The surface covered by the binder on the TnpV protein from Eubacteriales had two parts: a set of tyrosine-rich strands leading into a nonpolar loop, and a helix presenting methionine, threonine and lysine side chains. The binder was a 72-residue helical minibinder.

Target sequence: MEKYDENENLKKEYYDESNGLWYKLKGDYYYPMIAVPKQEKISLGKYGRARLNYIKQHKKYLYTELMMTGTLNQHLAEIDKTANQIVNEIVCEMARKENVPIHYDGKMNQLEWVGLMNNYKNCAKEIIYSESIYY

Starting binder sequence: NSNPNLPPKMQEILNMGLEMLEEIKTGKEKEPEKDPDSPRNLLKLAVRIKLKRGGEKAVEKYIFMFYELYNQ

A model of the two together, with the target as the first chain:
């Protein structure tokens, strides 16, 4: 491990073999060059983003575990997928119970159909936030 | 030659994490703080995860990752 160059000046960067890290000199201090995983590398939907914000603020132990094990993006993607699936299932069941088609088929007023489907979706969202996001 | 001169707060966190590493290795762990989200509990979690997955050599990297996450 060589902290000084051939002219006995402090190196701008050096490698510590004992811990496998490069260090960069900034002013009077060396800073380790750490590649922190991007927790916001995002193809996340709204449920994954809501989950991320929640655990960062209120479940820091879980957040730290997911970050340190490299499983954060997997967890958030699973939340997005699961939440969307459950919302769709609730919407479909509500529509079936009221004999409303899940795809517009022209038998009812189109604006009325859109209104019903939006109402079902809003109800499903309230359930999913309480059961799958804020947990 | 001397070891790298780390920023003082970063050196403090590193020293705490290395002390926790020794406590885990020797079975002399202190009781966890009541709040699971306390900074001490979070630092110990980071040390324990890396010790389990990568051994002692890599633990300093994870202590520095903890610093970057929570000490800005």
């Amino acid at each position: 491990m060589e902290k000084y160059d051939e002219n006995e000046n402090l190196k701008k960067e050096y490698y510590d073999e004992s811990n496998g890290l490069w260090y960069k000199l900034k002013g009077d201090y060396y800073y380790p060059m750490i590649a922190v995983p991007k927790q916001e590398k995002i193809s996340l939907g709204k449920y994954g983003r809501a989950r991320l914000n929640y655990i960062k603020q209120h479940k820091k132990y879980l957040y730290t575990e997911l970050m340190m094990t490299g499983t954060l993006n997997q967890h958030l993607a699973e939340i997005d997928k699961t939440a969307n699936q459950i919302v769709n299932e609730i919407v479909c069941e509500m529509a079936r119970k009221e004999n409303v088609p899940i795809h517009y088929d022209g038998k009812m007023n189109q604006l009325e159909w859109v209104g019903l489907m939006n109402n079902y979706k809003n109800c499903a969202k309230e359930i999913i936030y309480s059961e799958s996001i804020y947990y | 030659n001397s070891n790298p001169n780390l920023p003082p707060k970063m050196q403090e966190i590193l020293n705490m994490g290395l002390e926790m590493l020794e406590e885990i290795k020797t079975g002399k762990e202190k009781e966890p703080e009541k709040d699971p989200d306390s900074p001490r509990n979070l630092l110990k979690l980071a040390v324990r995860i890396k010790l389990k997955r990568g051994g002692e050599k890599a633990v300093e990297k994870y202590i520095f990752m903890f610093y970057e996450l929570y000490n800005q």

The binder's N-terminal loop lay along target Tyr29 to Tyr31, its second helix rested on the target helix between Lys60 and Thr69, and its third helix reached from there to target Leu21, Pro32 and Ile34. All structures and binding effects described here were predicted by computation, not measured. Each mutant was made from and compared with the template, meaning the best design up to that point.

The first mutant changed binder aspartate 37 to leucine. This loop aspartate had lain against target Lys59 and Lys60 and hydrogen-bonded to the backbone of Lys60 and Tyr61. Bearing leucine, the binder was predicted to bind far less strongly. No reliable pose emerged. A carboxylate suits the exposed amides and lysines near the start of this helix, and leucine probably removed that anchor.

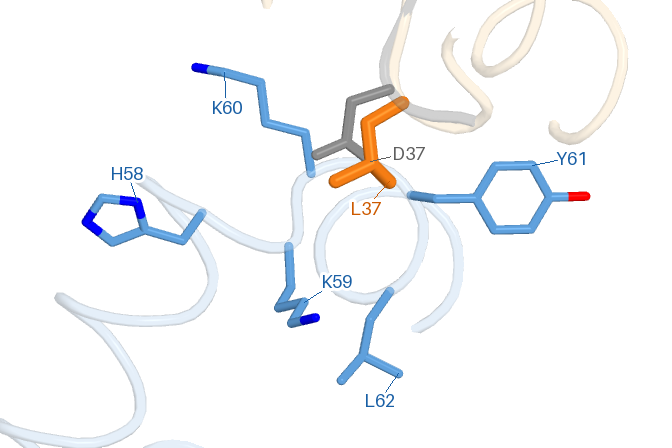
Aspartate 37 to leucine, laid onto the template's pose, with the old side chain gray, the new one orange and target His58 to Leu62 blue. Dashes in these pictures mark polar contacts in a single prediction; the text goes by what most predictions agree on, which may be fewer bonds.

Binder asparagine 3, a loop residue with no lasting target contact, was changed to isoleucine. The prediction suggested better binding, and this mutant became the template. Ile3 had no steady partner either, so the contacts did not explain the gain.

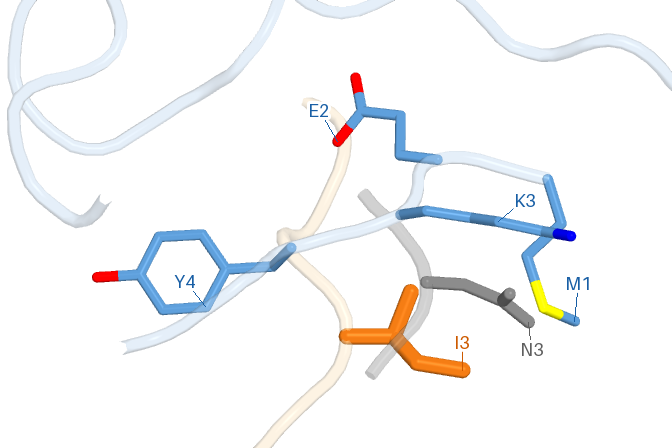
Asparagine 3 to isoleucine, with target Met1, Glu2, Lys3 and Tyr4.

In the binder's third helix, phenylalanine 64 was changed to serine. Its ring had sat against target Leu21, Tyr23, Pro32 and Ile34. Computed binding was far weaker, and the binder could not be placed with confidence. A small polar side chain presumably left this hydrophobic patch uncovered.

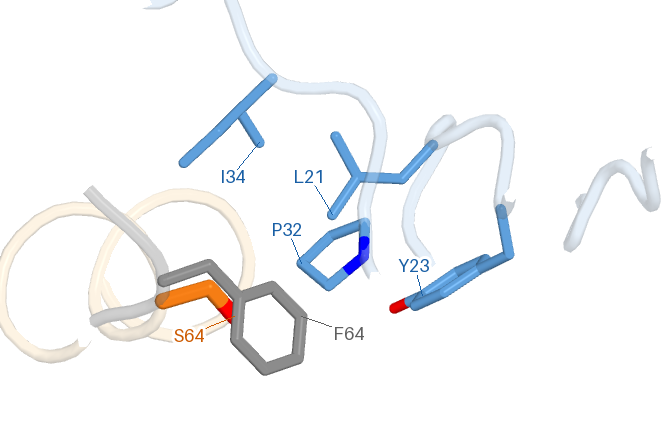
Phenylalanine 64 to serine, with target Leu21, Tyr23, Pro32 and Ile34.

Binder tyrosine 70 was changed to leucine. It had touched target Lys60 and hydrogen-bonded to that residue's backbone and to Thr64. Carrying leucine, the binder was expected to attach less firmly. Leu70 made no consistent contact, probably because it lacked both the reach and the hydroxyl of tyrosine.

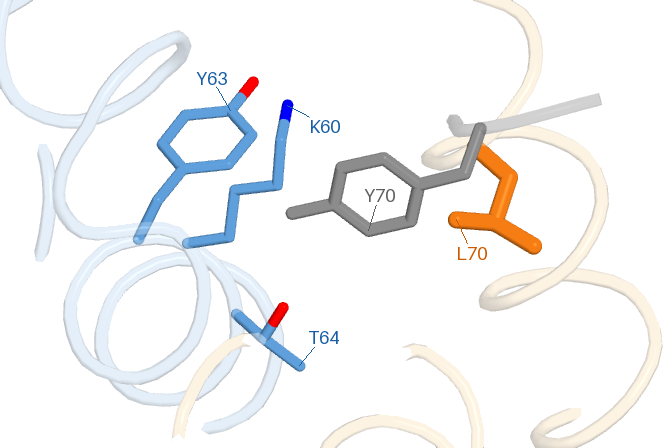
Tyrosine 70 to leucine, with target Lys60, Tyr63 and Thr64.

Binder methionine 65, resting on target Pro37 and Met68, was changed to phenylalanine. This pushed predicted binding upward, and the change joined Ile3 in the template. Phe65 kept those partners and added target Val36 and Met67. Elsewhere, binder Glu68 reached target Ile34, while binder Glu60 lost its hydrogen bond to target Asn19. The broad ring likely filled the space between the target's loop and helix more fully.

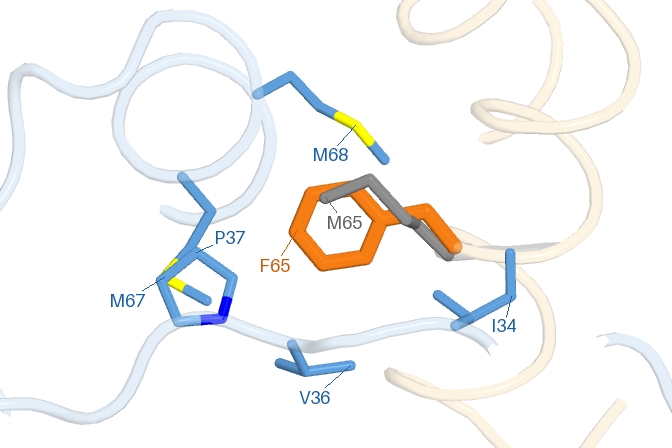
Methionine 65 to phenylalanine, with target Ile34, Val36, Pro37, Met67 and Met68.

In the binder's N-terminal loop, proline 7 was changed to aspartate. The proline had nestled against target Tyr29 and Tyr31. With this substitution, the modelled binder bound less strongly. Asp7 stayed against Tyr31, hydrogen-bonded to it and made a backbone bond with target Tyr30, but left Tyr29. New hydrogen bonds, here and elsewhere, apparently did not repay the loss of proline's rigidity and its fit against aromatic rings.

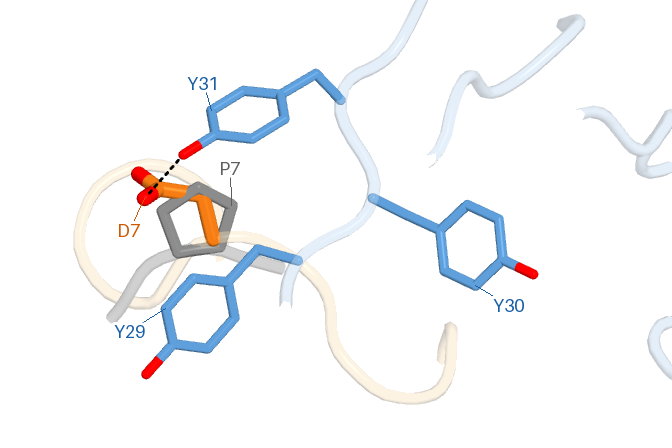
Proline 7 to aspartate, with target Tyr29, Tyr30 and Tyr31.

Another mutant changed binder aspartate 37 to phenylalanine, replacing the residue that bonded to the backbone of target Lys60 and Tyr61. The calculation suggested much poorer binding and gave no dependable pose. As with leucine, nonpolar bulk seemed a poor substitute for a compact, negatively charged hydrogen-bond acceptor.

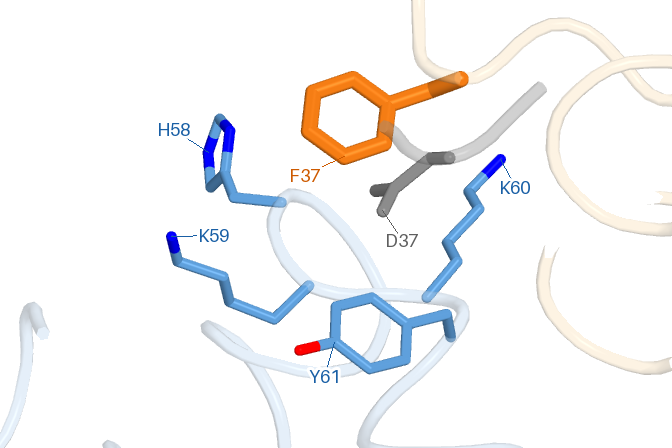
Aspartate 37 to phenylalanine, with target His58, Lys59, Lys60 and Tyr61.

Binder isoleucine 3, which only grazed target Tyr14 in this template, was changed to methionine. Weaker binding was computed. Met3 brushed target Tyr14 and Asp16, and binder Glu60 regained its bond to target Asn19. These contacts did not account for the preference for isoleucine.

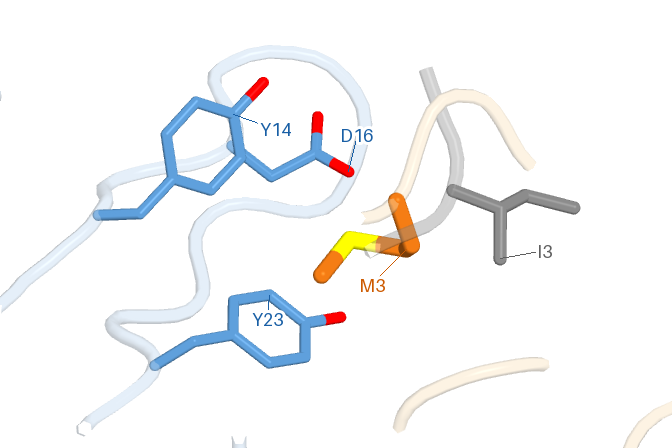
Isoleucine 3 to methionine, with target Tyr14, Asp16 and Tyr23.

Binder glutamate 60, in marginal contact with target Asn19 from the third helix, was changed to aspartate. Carrying the shorter acid, the binder was predicted to attach about as firmly, and the template kept Glu60. Asp60 lay against Asn19 and hydrogen-bonded to it, but also came close to the like charge of target Asp16. The attraction and repulsion may have cancelled.

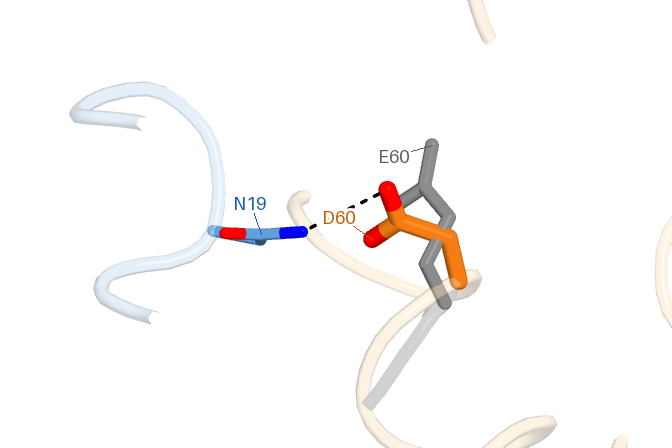
Glutamate 60 to aspartate, with target Asn19.

Binder phenylalanine 65, spanning target Val36, Pro37, Met67 and Met68, was changed to isoleucine. This moved predicted binding downward. Ile65 retained only Pro37, and binder Phe64 and Glu68 both lost target Ile34. The shorter, branched side chain probably could not bridge loop and helix, and new contacts from binder Lys50 to target Met68 did not compensate.

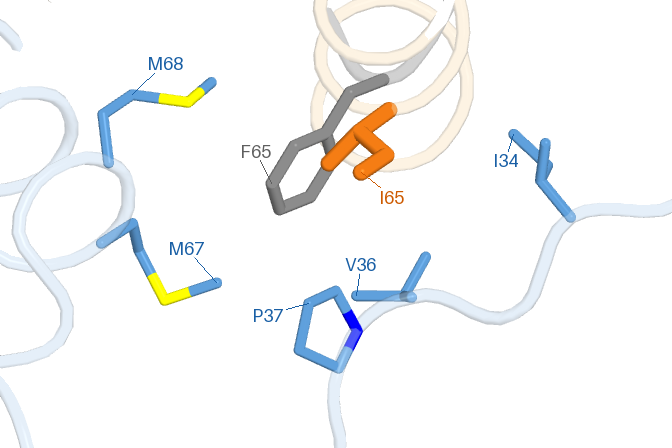
Phenylalanine 65 to isoleucine, with target Ile34, Val36, Pro37, Met67 and Met68.

In the binder's second helix, arginine 48 was changed to lysine. The arginine had no regular partner on the target. Bearing lysine, the binder bound with essentially unchanged predicted strength, and Arg48 stayed. Lys48 also remained free of the target, as seemed reasonable for an exchange of similar charges outside the main contacts.

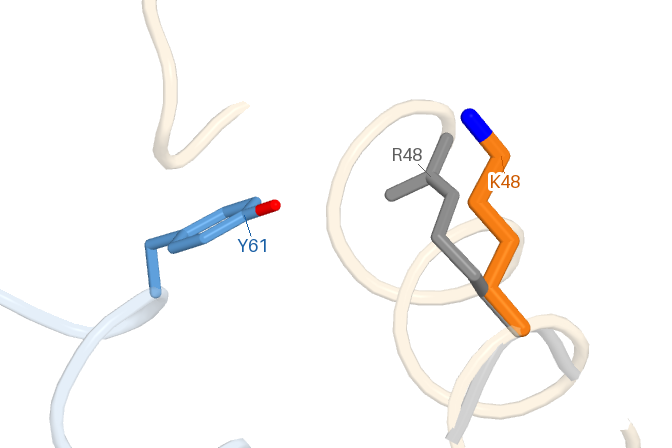
Arginine 48 to lysine, with target Tyr61.

Binder leucine 6, which leaned on target Tyr23 from the N-terminal loop, was changed to lysine. Modelling suggested far poorer binding. Lys6 still touched Tyr23, and little shifted elsewhere, so contacts alone did not explain the size of the drop. One possible cost was partly burying a charge where a nonpolar side chain had been.

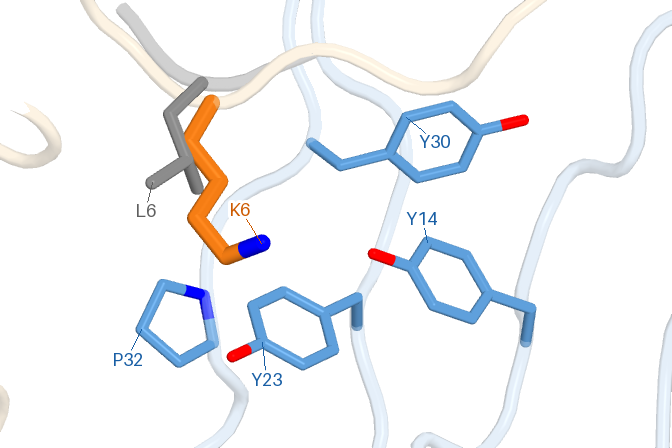
Leucine 6 to lysine, with target Tyr14, Tyr23, Tyr30 and Pro32.

Binder lysine 61, lying against target Leu21 from the third helix, was changed to tyrosine. Computed binding was tighter, and the template now carried Ile3, Tyr61 and Phe65. The new tyrosine kept Leu21 and added target Ile34, while binder Arg53 met target Thr69. An aromatic ring likely covered this nonpolar surface better than a flexible, charged chain.

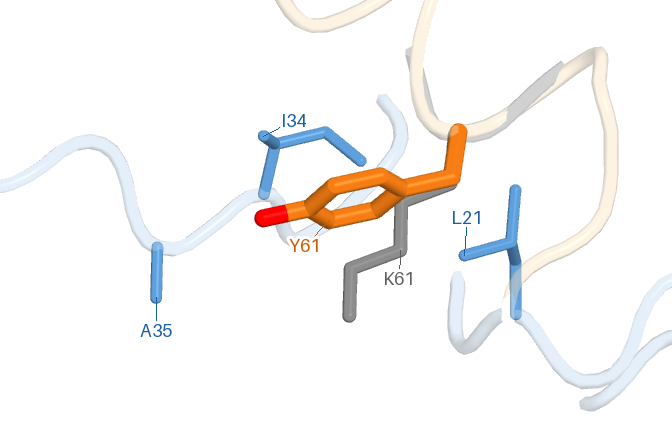
Lysine 61 to tyrosine, with target Leu21, Ile34 and Ala35.

Binder isoleucine 49, seated on target Met68 and Thr69 from the second helix, was changed to tyrosine. Carrying this change, the binder was expected to attach much less firmly. Tyr49 kept both partners and hydrogen-bonded to the Met68 backbone. However, binder Arg53 lost target Thr69 and binder Tyr62 lost target Met68, amid other rearrangements. The larger ring may have disturbed the fit between the helices.

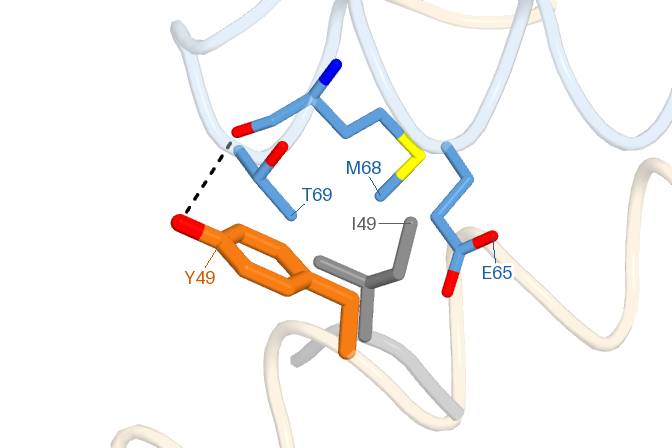
Isoleucine 49 to tyrosine, with target Glu65, Met68 and Thr69.

Binder phenylalanine 64, still covering target Leu21, Tyr23, Pro32 and Ile34, was changed to asparagine. The change drove predicted binding sharply downward and left the pose uncertain. Together with the serine mutant, this suggested that the patch needed a large hydrophobic partner, even with binder Tyr61 now alongside.

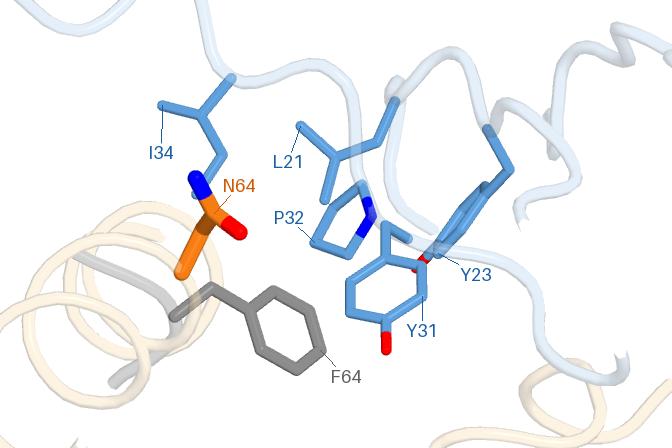
Phenylalanine 64 to asparagine, with target Leu21, Tyr23, Tyr31, Pro32 and Ile34.

Binder phenylalanine 66, which only skimmed target Met68, was changed to lysine. With lysine there, the binder was predicted to bind far less strongly, and no trustworthy placement was found. So faint a contact could hardly explain the loss. Phe66 may instead have supported the binder's own core, where a charge would be poorly tolerated.

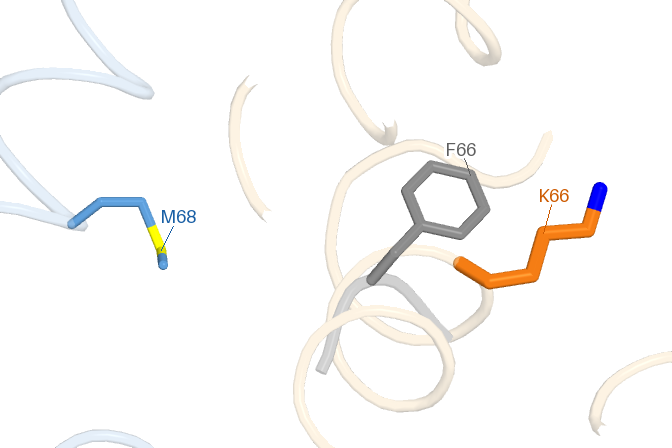
Phenylalanine 66 to lysine, with target Met68.

In the binder's first helix, methionine 10 was changed to valine. The methionine had extended to target Pro32. The prediction pointed to much poorer binding. Val10 held no lasting contact with the target, although the third helix picked up some. Valine was probably too short to reach Pro32, and its branching is also less favorable in a helix.

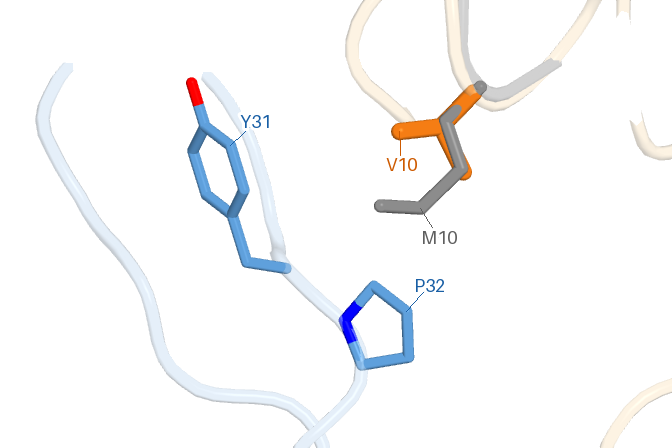
Methionine 10 to valine, with target Tyr31 and Pro32.

Binder phenylalanine 66, with its glancing contact on target Met68, was next changed to valine. Far weaker binding was computed. Val66 just reached target Thr64 and Met68, and neighboring contacts shifted, with binder Phe64 losing target Tyr23. Since both a small nonpolar residue and a charged one fared badly, the ring's bulk may have been what held the third helix in position.

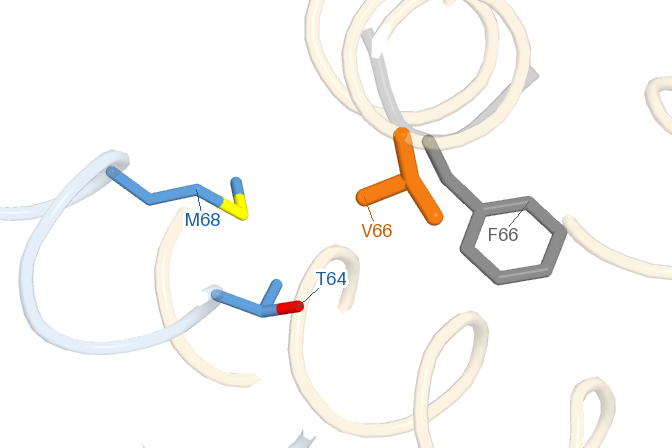
Phenylalanine 66 to valine, with target Thr64 and Met68.

Binder phenylalanine 65 was changed to valine, replacing the ring that lay on target Val36, Pro37, Met67 and Met68. This lowered predicted binding. Val65 touched only Met68. Isoleucine had kept just the loop side and valine kept just the helix side, supporting the inference that a larger side chain was needed to span them.

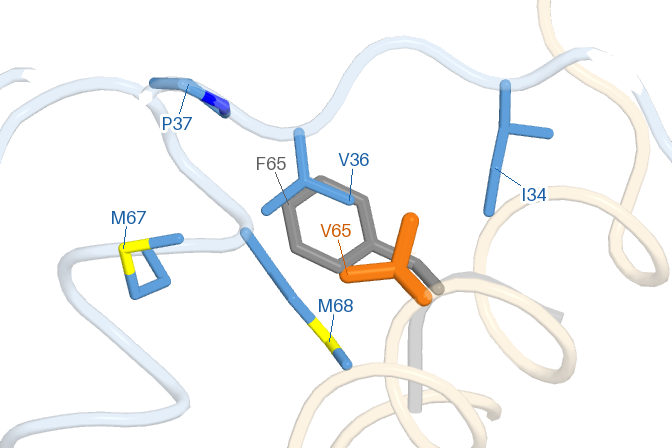
Phenylalanine 65 to valine, with target Ile34, Val36, Pro37, Met67 and Met68.

The best design overall combined asparagine 3 to isoleucine, lysine 61 to tyrosine and methionine 65 to phenylalanine. It was predicted to bind far better than the starting binder, with a confidently modelled interface.

Final binder sequence: NSIPNLPPKMQEILNMGLEMLEEIKTGKEKEPEKDPDSPRNLLKLAVRIKLKRGGEKAVEYYIFFFYELYNQ

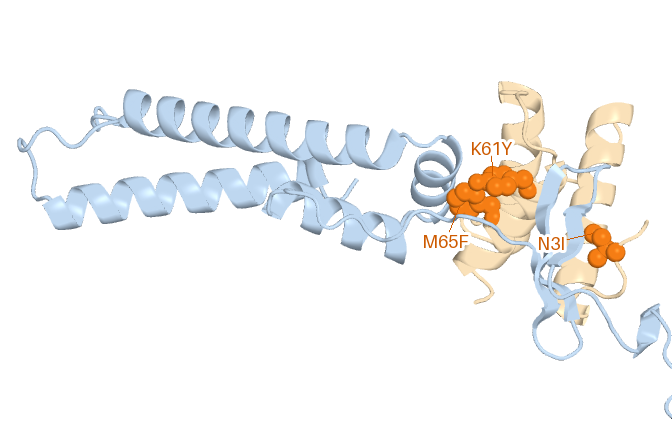
The whole final complex, with the target pale blue, the binder pale orange and the side chains that differ from the start as orange spheres.

Taken together, the predictions favored an aromatic face on the binder's third helix: Phe64 over target Leu21, Tyr23, Pro32 and Ile34, binder Tyr61 beside it, and Phe65 bridging the target's nonpolar loop and its helical methionines. Toward the start of the target helix they favored polar anchors, with binder Asp37 bonding to the backbone and binder Tyr70 to target Thr64. Along the strands they favored nonpolar binder residues, namely Leu6, a rigid Pro7 and a long Met10. Binder Ile49 suited the fit against target Met68 and Thr69, while binder Phe66 and Ile3 were preferred despite little direct contact. Conservative changes at binder positions 48 and 60 made little difference.

The predictions argued against small polar residues at binder position 64, short branched ones at 10, 65 and 66, charges at 6, 7 and 66, nonpolar replacements at 37 and 70, and a bulky ring at 49. Added hydrogen bonds brought no predicted benefit when nonpolar packing was lost along the way.